# Designing a minibinder against a putative pre-16S rRNA nuclease

The target was a putative pre-16S rRNA nuclease from a Clostridiales bacterium.

Target sequence: MSRYVGLDYGNARIGVAVSDESGQFARPHGVIRHSGWGPTARAVVQFMRDVQADAIVLGLPYTMEGELGGQAQEVLGFCEVLKGQGVSVILQDERLSSFEAEERLRARGKSIAEAKALVDQEAAAIILQTWLDENRVN

Starting binder sequence: MNERELFRLVYKAAKRGDAEEVLRLVDDYAKSKKNPFFVYRYAYLLARRLKRDEAAEILREKMEKYAANNPRAQAYLERLNQ

In silico complex, binder last:
């Protein structure tokens, strides 16, 4: 059985999601404040240990043309820091996960302001769930 | 129409089960793109998450059509077909 952590990287905050023990369902968990790559990566690694997760699914924001832009370069840099601290990182192609997170939160009755408070962890859950759905083993 | 405005309209059409409108919106936007595959992929994921099988199936066929000459797109489809 495998547990995964999903991350939605941002310059101020990292959205966090966690899968169940069977690796089938992603749930939003919270946010980690971004305090520089090193300290933030250490907080993520500690969380991985706390929940006994096997790997990180980190969102990689391609452009709609399928290219890597400036935000994707930030994510790739953070990915290398995470790998340097000994964790397995899976990069998940994502786009508009924050938009979809906002729409889901509004559909659940959240105001625009309430949705903004929850969007980072909801986006992380979308990223993680997408990877879980695409990588199920029969 | 920008990307965010497009996908707001696509989300609403998919949520109400209007597969014809989903396809119309996505096709119109994709015409101007060098790599239409990724436009169809995101719309496909939305339709799948909203449990709109008709829209998802049509969008998947579009993804397959536009995957040629793109190794990332081909790798994605291989995983999806497993």
């Amino acid at each position: 059985m495998s547990r995964y952590v999903g991350l939605d990287y941002g310059n101020a905050r990292i959205g966090v999601a966690v899968s169940d023990e069977s690796g089938q369902f992603a749930r939003p968990h919270g946010v980690i404040r971004h305090s520089g790559w090193g300290p933030t990566a250490r907080a993520v690694v500690q969380f991985m240990r706390d929940v006994q997760a096997d790997a990180i699914v980190l969102g990689l924001p391609y452009t709609m043309e399928g290219e890597l832009g400036g935000q994707a370069q930030e994510v790739l840099g953070f990915c290398e820091v995470l790998k340097g601290q000994g964790v397995s990182v899976i990069l998940q192609d994502e786009r508009l996960s924050s938009f979809e997170a906002e729409e889901r939160l509004r559909a659940r009755g959240k105001s625009i302001a309430e949705a903004k408070a929850l969007v980072d962890q909801e986006a992380a859950a979308i990223i993680l769930q997408t990877w879980l759905d695409e990588n199920r083993v029969n | 129409m920008n990307e965010r405005e497009l996908f707001r309209l696509v989300y609403k059409a998919a949520k109400r089960g209007d597969a014809e409108e989903v396809l119309r919106l996505v096709d119109d936007y994709a015409k101007s793109k060098k790599n239409p595959f990724f436009v169809y992929r995101y719309a496909y994921l939305l339709a799948r998450r909203l449990k709109r099988d008709e829209a998802a199936e049509i969008l998947r066929e579009k993804m397959e059509k536009y995957a040629a000459n793109n190794p990332r797109a081909q790798a994605y489809l291989e995983r999806l077909n497993q």

All structures and effects on binding described here were computed, not measured.

## The binder's helices against the target

The first variant introduced R8F, Y42N and A67K into the starting binder, which served as the current lead. Binder R8 had packed against target F99 and formed a salt bridge with E103, Y42 had rested on target R95 and L96, and A67 had no steady contact. Introducing these mutations was predicted to lower binding sharply. No reliable pose emerged, so the loss could not be traced to any one position.

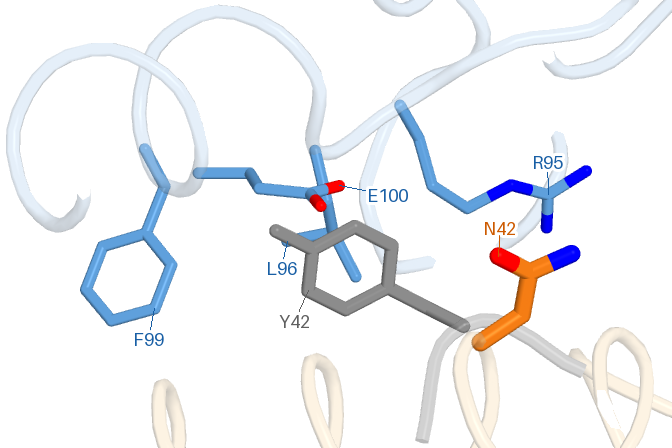
Y42N beside target R95, L96, F99 and E100, with the old side chain gray, the new one orange and target residues blue. The close-ups each come from a single predicted structure, whose polar contacts are dashed; the text follows the consensus of the predictions, so the two can differ.

Variant 2 combined Y11F, L45K and R72L. Y11 had touched target E103 and L45 target T130. R72 had hydrogen-bonded to target Y62 and the G66 backbone and paired with D93. The variant was predicted to perform worse than the current lead, and its placement was uncertain. Leucine can supply neither hydrogen bonds nor charge, which may have contributed.

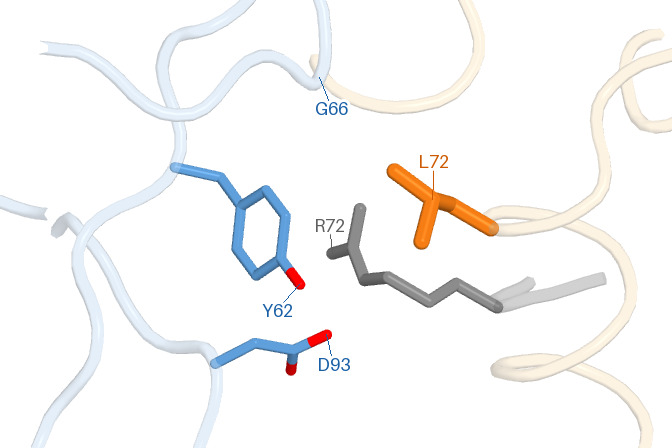
R72L beside target Y62, G66 and D93.

Variant 3 carried R8Y, K34Q and R49Q. R8 had contacted target F99 and E103, and K34 had grazed E67. R49 had paired with target E100 and hydrogen-bonded to T130, despite the like charge of R104 nearby. Against the current lead, this was predicted to be a poorer binder. Its pose was unresolved, but removing positive charge opposite target glutamates was a plausible cost.

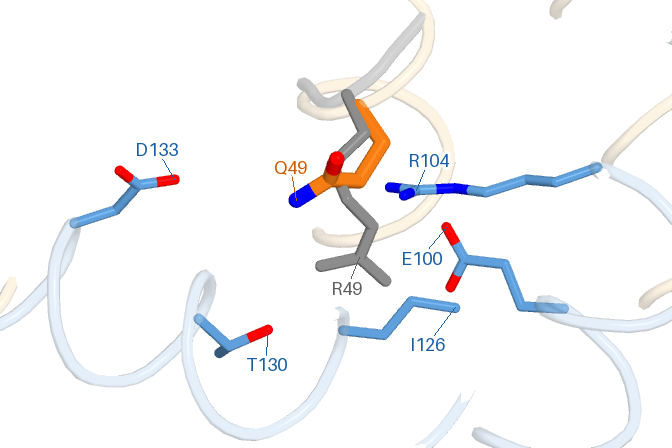
R49Q, laid onto the earlier design's pose, beside target E100, R104, I126 and T130.

Next came K15Y, Y29K and Y42R. K15 had no lasting contact, Y29 had brushed target M64, and Y42 had covered R95 and L96. In terms of predicted binding, this was a step backward, with no dependable pose. An arginine at 42 may have been ill suited to the target's positive R95 and nonpolar L96.

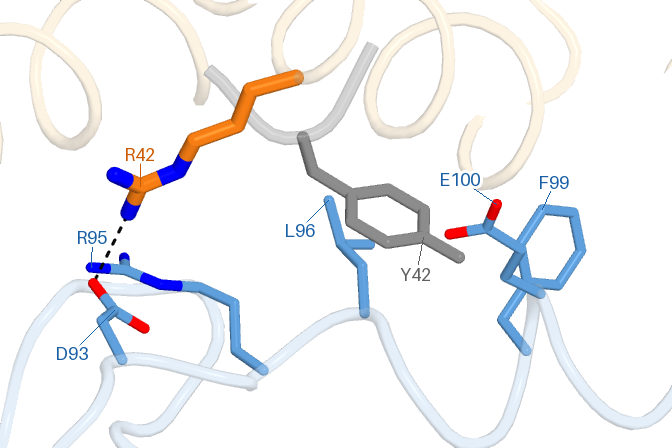
Y42R beside target D93, R95, L96 and F99.

## The target's M64 loop and its surroundings

Variant 5 brought together K33M, Y42N and L80I. Loop residue K33 had formed a salt bridge with target E65, Y42 had lain on R95 and L96, and L80 had no steady partner. Our calculations indicated that these mutations favored complex formation, and the variant became the current lead.

M33 packed on target M64 and E65, N42 on M64 and L96, and I80 on E134. The backbone at binder 34 and 35 gained hydrogen bonds to target E65, while binder R41 lost its salt bridges. A closer fit around the target loop may have outweighed the lost charge pairs. Y42N had also appeared in variant 1, so its presence alone did not decide the outcome.

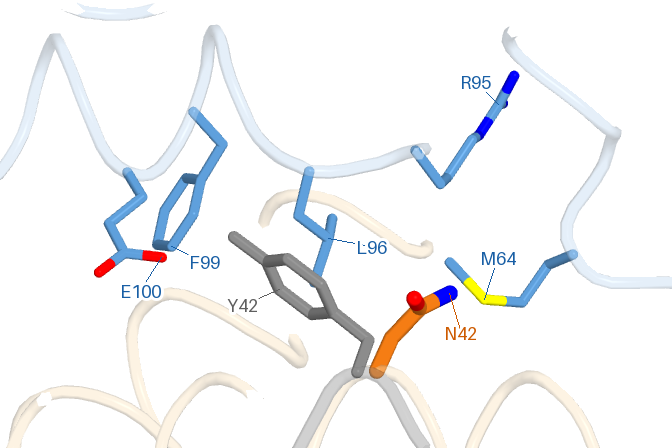
Y42N beside target M64, R95, L96 and F99.

Variant 6 added K34R, L45K and R72V. K34 had bonded to target E65 through its backbone, L45 had touched T130, and R72 had engaged Y62, G66 and D93. Predicted binding was much lower, and no trustworthy pose was found. As in variant 2, a lysine at 45 accompanied the loss of R72, so their effects could not be separated.

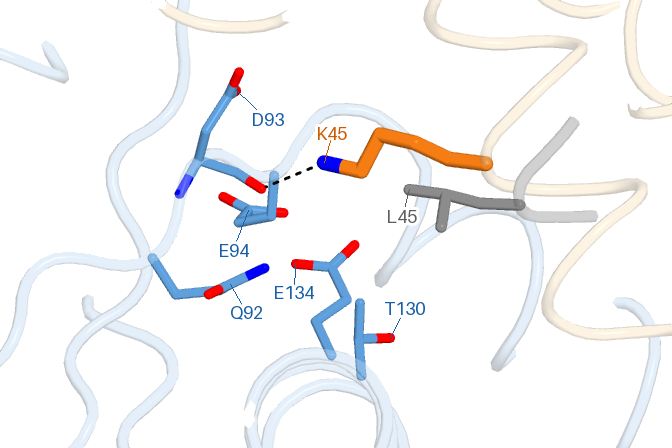
L45K beside target D93, T130 and E134.

Variant 7 changed helix 1 with F7M and R8E. F7 had packed on target M64, L96 and F99, while R8 now only skimmed F99 and E103. Introducing the pair was predicted to weaken binding greatly. M7 kept the same partners, but E8 placed a negative charge near target E103. Repulsion and the loss of a broad aromatic ring were both plausible causes.

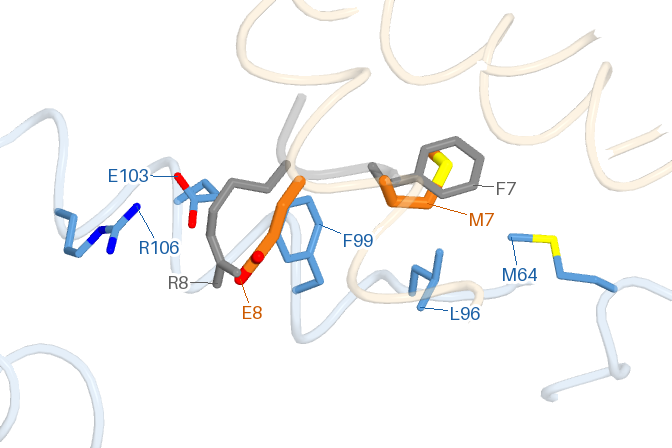
F7M and R8E beside target M64, L96, F99 and E103.

Variant 8 paired M33A with N42Q. M33 had lain against target M64 and E65, and N42 against M64 and L96. It was predicted to perform worse than the current lead. Q42 gained a hydrogen bond to the target R95 backbone, but neither new residue touched M64, and the binder's backbone bonds to E65 disappeared. A looser hold on the target loop probably cost more than the new bond returned.

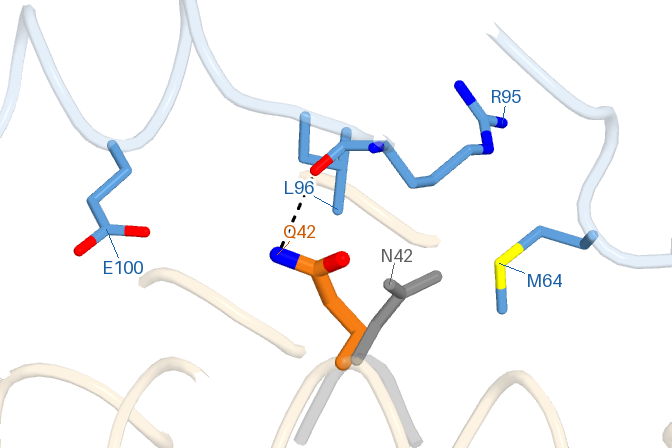
N42Q beside target M64, R95 and L96.

## Polar contacts across the interface

Variant 9 contained E3L, Y11R and R72A. E3 had touched target M64 and paired with R95, Y11 had packed on F99 and E103, and R72 had linked Y62, G66 and D93. The mutations were predicted to leave a far poorer binder than the current lead. No pose could be assigned with confidence, though giving up the salt bridges to target R95 and D93 was a reasonable suspect.

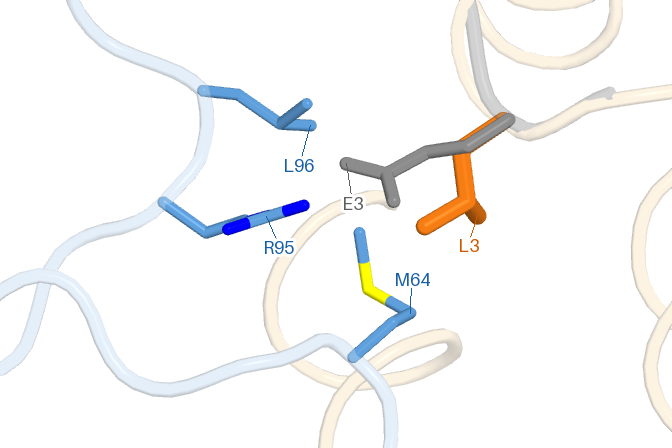
E3L, laid onto the earlier design's pose, beside target M64, R95 and L96.

Variant 10 introduced K34R, F38Y and R49F. The K34 backbone had bonded to target E65, F38 had rested on G66, and R49 had engaged E100, I126 and T130. For predicted binding, this was a large step backward. The binder adopted a different pose, with F49 on target M64, L96 and F99, Y38 on D133 and E134, and R34 without a steady partner. Trading a polar anchor for a hydrophobic ring may have encouraged the shift.

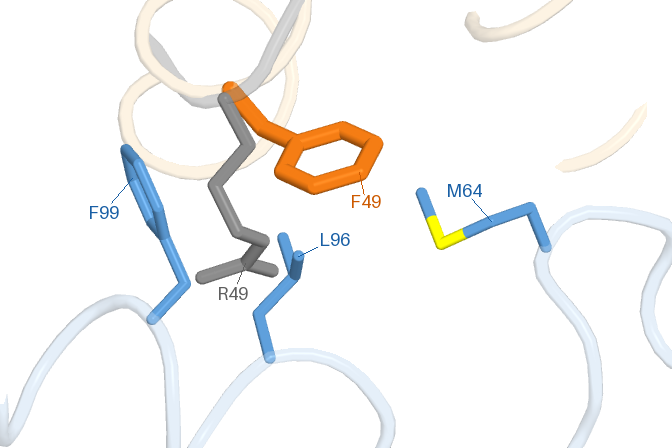
R49F, with the old binder laid onto the new pose, beside target M64, L96 and F99.

Variant 11 made the single mutation L45H in helix 3, where leucine had packed on target T130. Our calculations indicated that it strongly disfavored complex formation. H45 still touched T130 and gained a hydrogen bond to target E134. However, binder Y76 lost its own bond to E134, and R41 lost its bond to the target D93 backbone. The polar ring seemed to disrupt its neighbors' interactions.

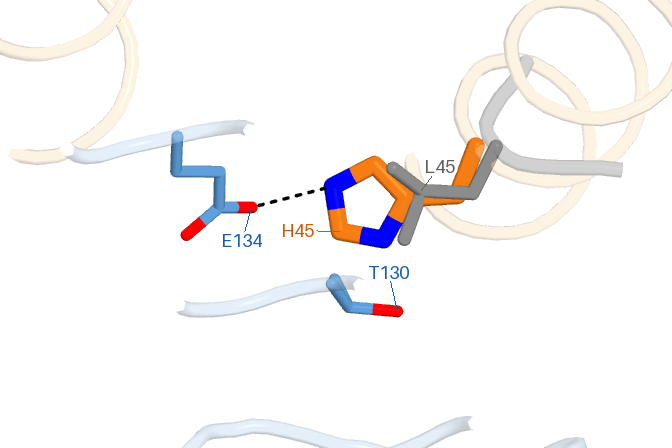
L45H beside target T130 and E134.

Variant 12 combined F38Y, at a residue lying on target G66, with R72L, at the residue linking target Y62, G66 and D93. Predicted binding fell steeply, and the pose was again indeterminate. Every replacement of R72 had now coincided with an unreliable pose, suggesting an anchoring role, although it was never mutated alone.

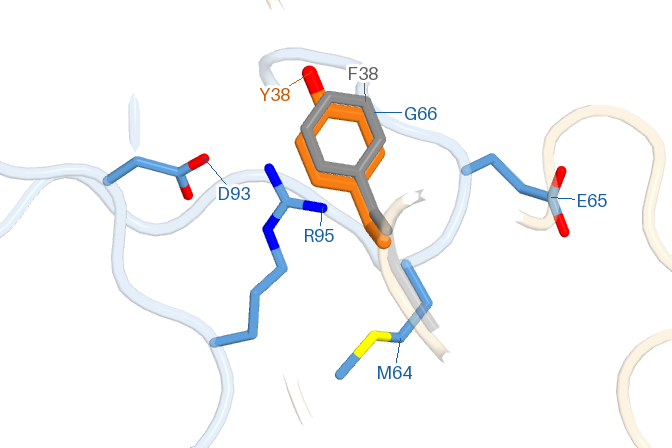
F38Y beside target M64, E65, G66 and D93.

## Helix 1 and its neighbors

Variant 13 carried R8F and R52N. R8 had made only glancing contact with target F99 and E103, and loop residue R52 had no steady partner. Introducing them was predicted to raise binding, and this became the current lead. F8 packed on target E103, N52 stayed uninvolved, and binder R41 regained its salt bridge with D93. A ring lying along the glutamate's carbon chain may have served better than a loosely engaged arginine, though R8F was not tested alone.

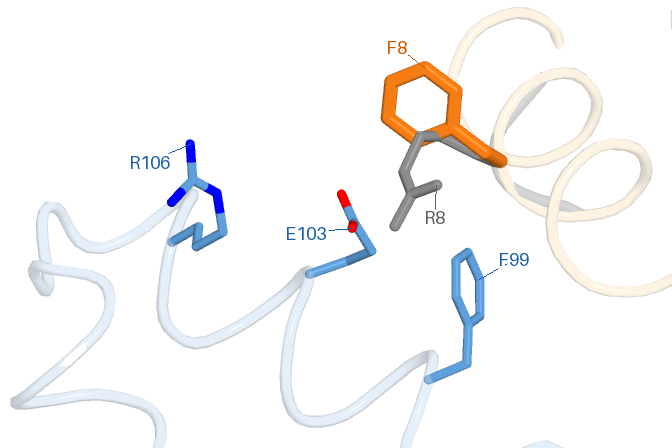
R8F beside target F99, E103 and R106.

Variant 14 applied F7Y, F8R and V39I. F7 had touched target M64, L96 and F99, F8 had touched E103, and V39 had touched M64. It was predicted to perform far worse than the current lead. R8 restored the salt bridge with target E103 but sat near the positive R106. Binder residues 7, 39 and 42 all lost contact with M64, and R41 lost its bond to the D93 backbone. The restored charge pair apparently could not offset these losses.

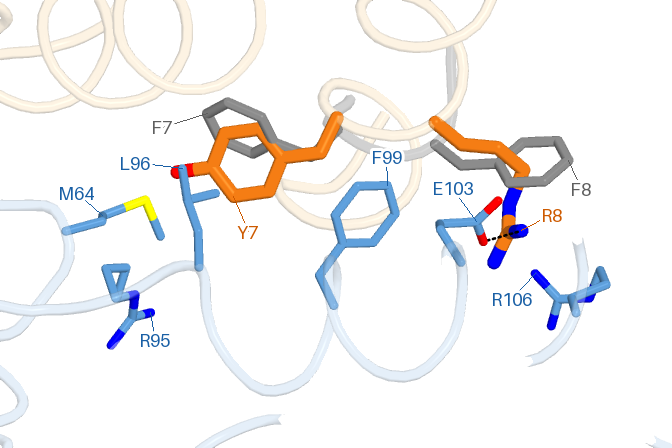
F7Y and F8R beside target M64, L96, F99, E103 and R106.

Variant 15 altered helix 3 with R41H, N42V and L46R. R41 had held target D93, N42 had packed on M64 and L96, and L46 on E100. Against the current lead, it was predicted to be a much poorer binder. Without a credible pose the cause remained open, although the shorter histidine would struggle to reproduce arginine's hold on D93.

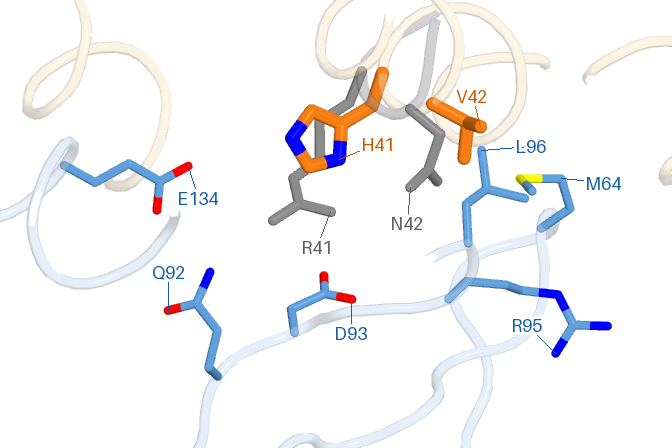
R41H and N42V, laid onto the earlier design's pose, beside target M64, D93, R95 and L96.

Variant 16 comprised R4K, M33L and Y76Q. R4 had paired with target E102, M33 had packed on M64 and E65, and Y76 had both packed on and hydrogen-bonded to E134. In terms of predicted binding, it was a major setback. The pose was too uncertain to explain why, even though R4K preserved charge and M33L preserved hydrophobicity.

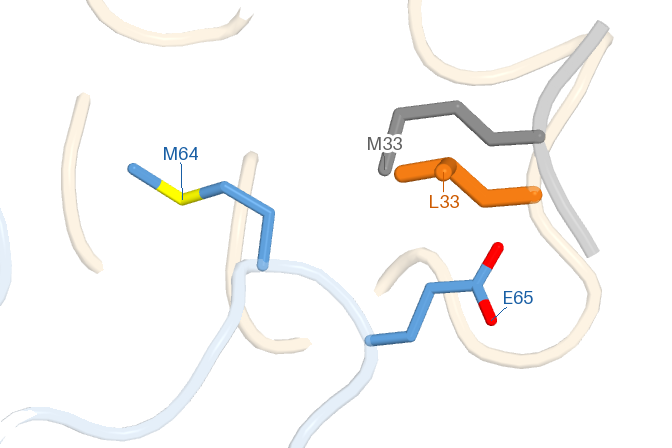
M33L beside target M64 and E65.

## Around target L96 and T130

Variant 17 made only A43Y, at a helix 3 position with no steady target contact. Our calculations indicated that it favored complex formation, making it the current lead. Y43 reached target L96, and binder E3 and R4 gained contact with F99, while F7 shifted from M64 toward E100. The larger side chain probably filled unused space beside the hydrophobic patch.

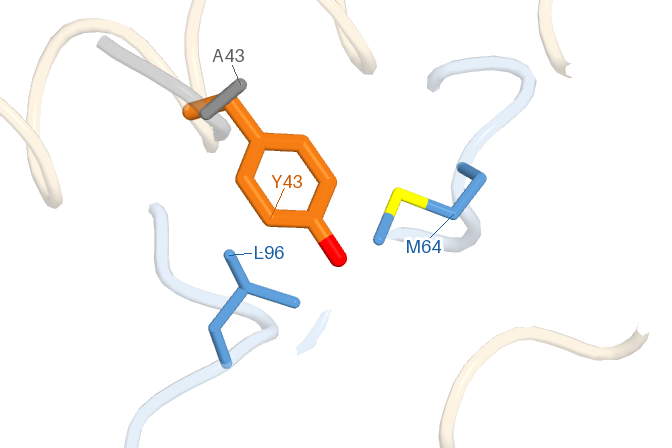
A43Y beside target M64 and L96.

Variant 18 introduced L45P, A68G and R79K. L45 had packed on target T130, A68 had no steady contact, and R79 had formed a salt bridge with E134. Predicted binding was higher, and the variant became the current lead. P45 kept the T130 contact, K79 touched E134 without a salt bridge, and G68 made no steady contact. Elsewhere, binder Y29 reached target M64 and F38 reached E65. Proline often disrupts helices, but it is compact and nonpolar, unlike the histidine and lysine tried here. The contacts did not clearly explain the gain.

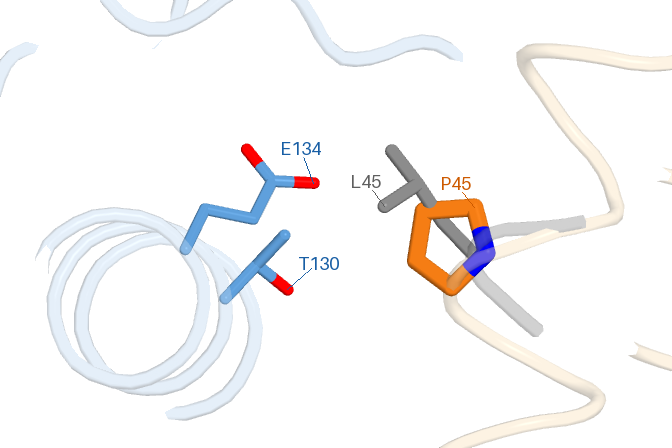
L45P beside target T130 and E134.

Variant 19 tested F7I alone. F7 had spread across target L96, F99, E100 and E103. Introducing isoleucine was predicted to lower binding substantially. I7 touched target M64, L96 and F99 but neither glutamate, and binder E3 and R4 lost contact with F99. Hydrophobicity alone seemed insufficient, and phenylalanine's flat shape probably helped seat helix 1.

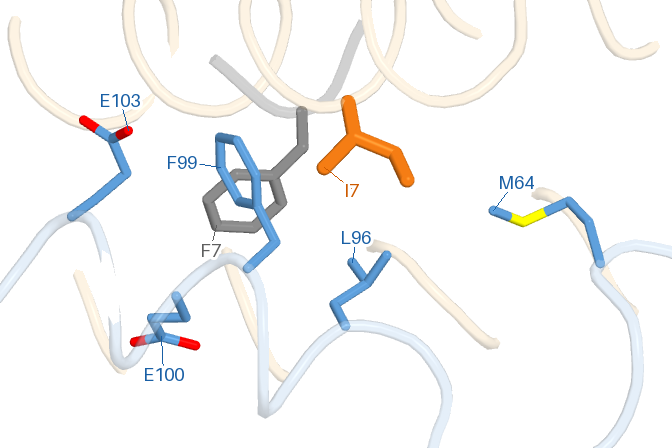
F7I beside target M64, L96, F99, E100 and E103.

## What the target wants from a binder

Variant 18 was the best design overall. It carried R8F, K33M, Y42N, A43Y, L45P, R52N, A68G, R79K and L80I, had a confidently modelled interface, and was predicted to bind far better than the starting design.

Final binder sequence: MNERELFFLVYKAAKRGDAEEVLRLVDDYAKSMKNPFFVYRNYYPLARRLKNDEAAEILREKMEKYAGNNPRAQAYLEKINQ

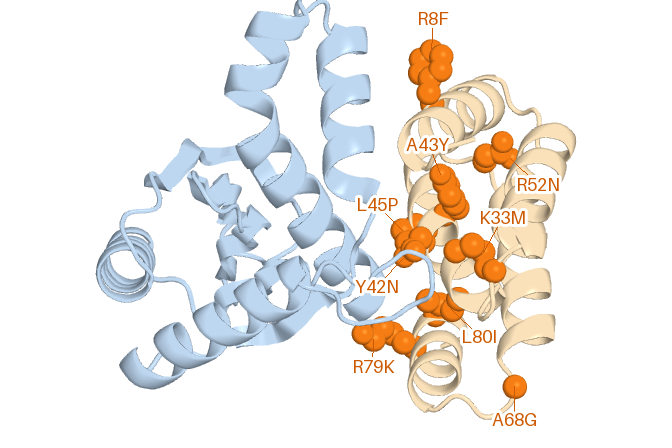
The final complex, with the target pale blue, the binder pale orange and side chains that differ from the start as orange spheres.

The predictions favored close packing on target M64, L96 and F99. The clearest evidence, from single mutations, supported phenylalanine at binder position 7 and tyrosine at 43. Combined mutations also supported phenylalanine at 8 against target E103, methionine at 33 and phenylalanine at 38 along the target loop, and a compact asparagine at 42. Position 45 appeared to suit a nonpolar side chain against target T130.

Around this packing, the favored designs retained the binder's polar anchors: E3 to target R95, R4 to E102, R41 to the D93 backbone, R49 to E100 and T130, R72 to D93 and the G66 backbone, and Y76 to E134. None was tested in isolation.

The predictions argued against replacing F7 or R72, putting histidine or lysine at 45, and placing a negative charge opposite target E103. They also cautioned against gaining a hydrogen bond or salt bridge at the expense of neighboring contacts.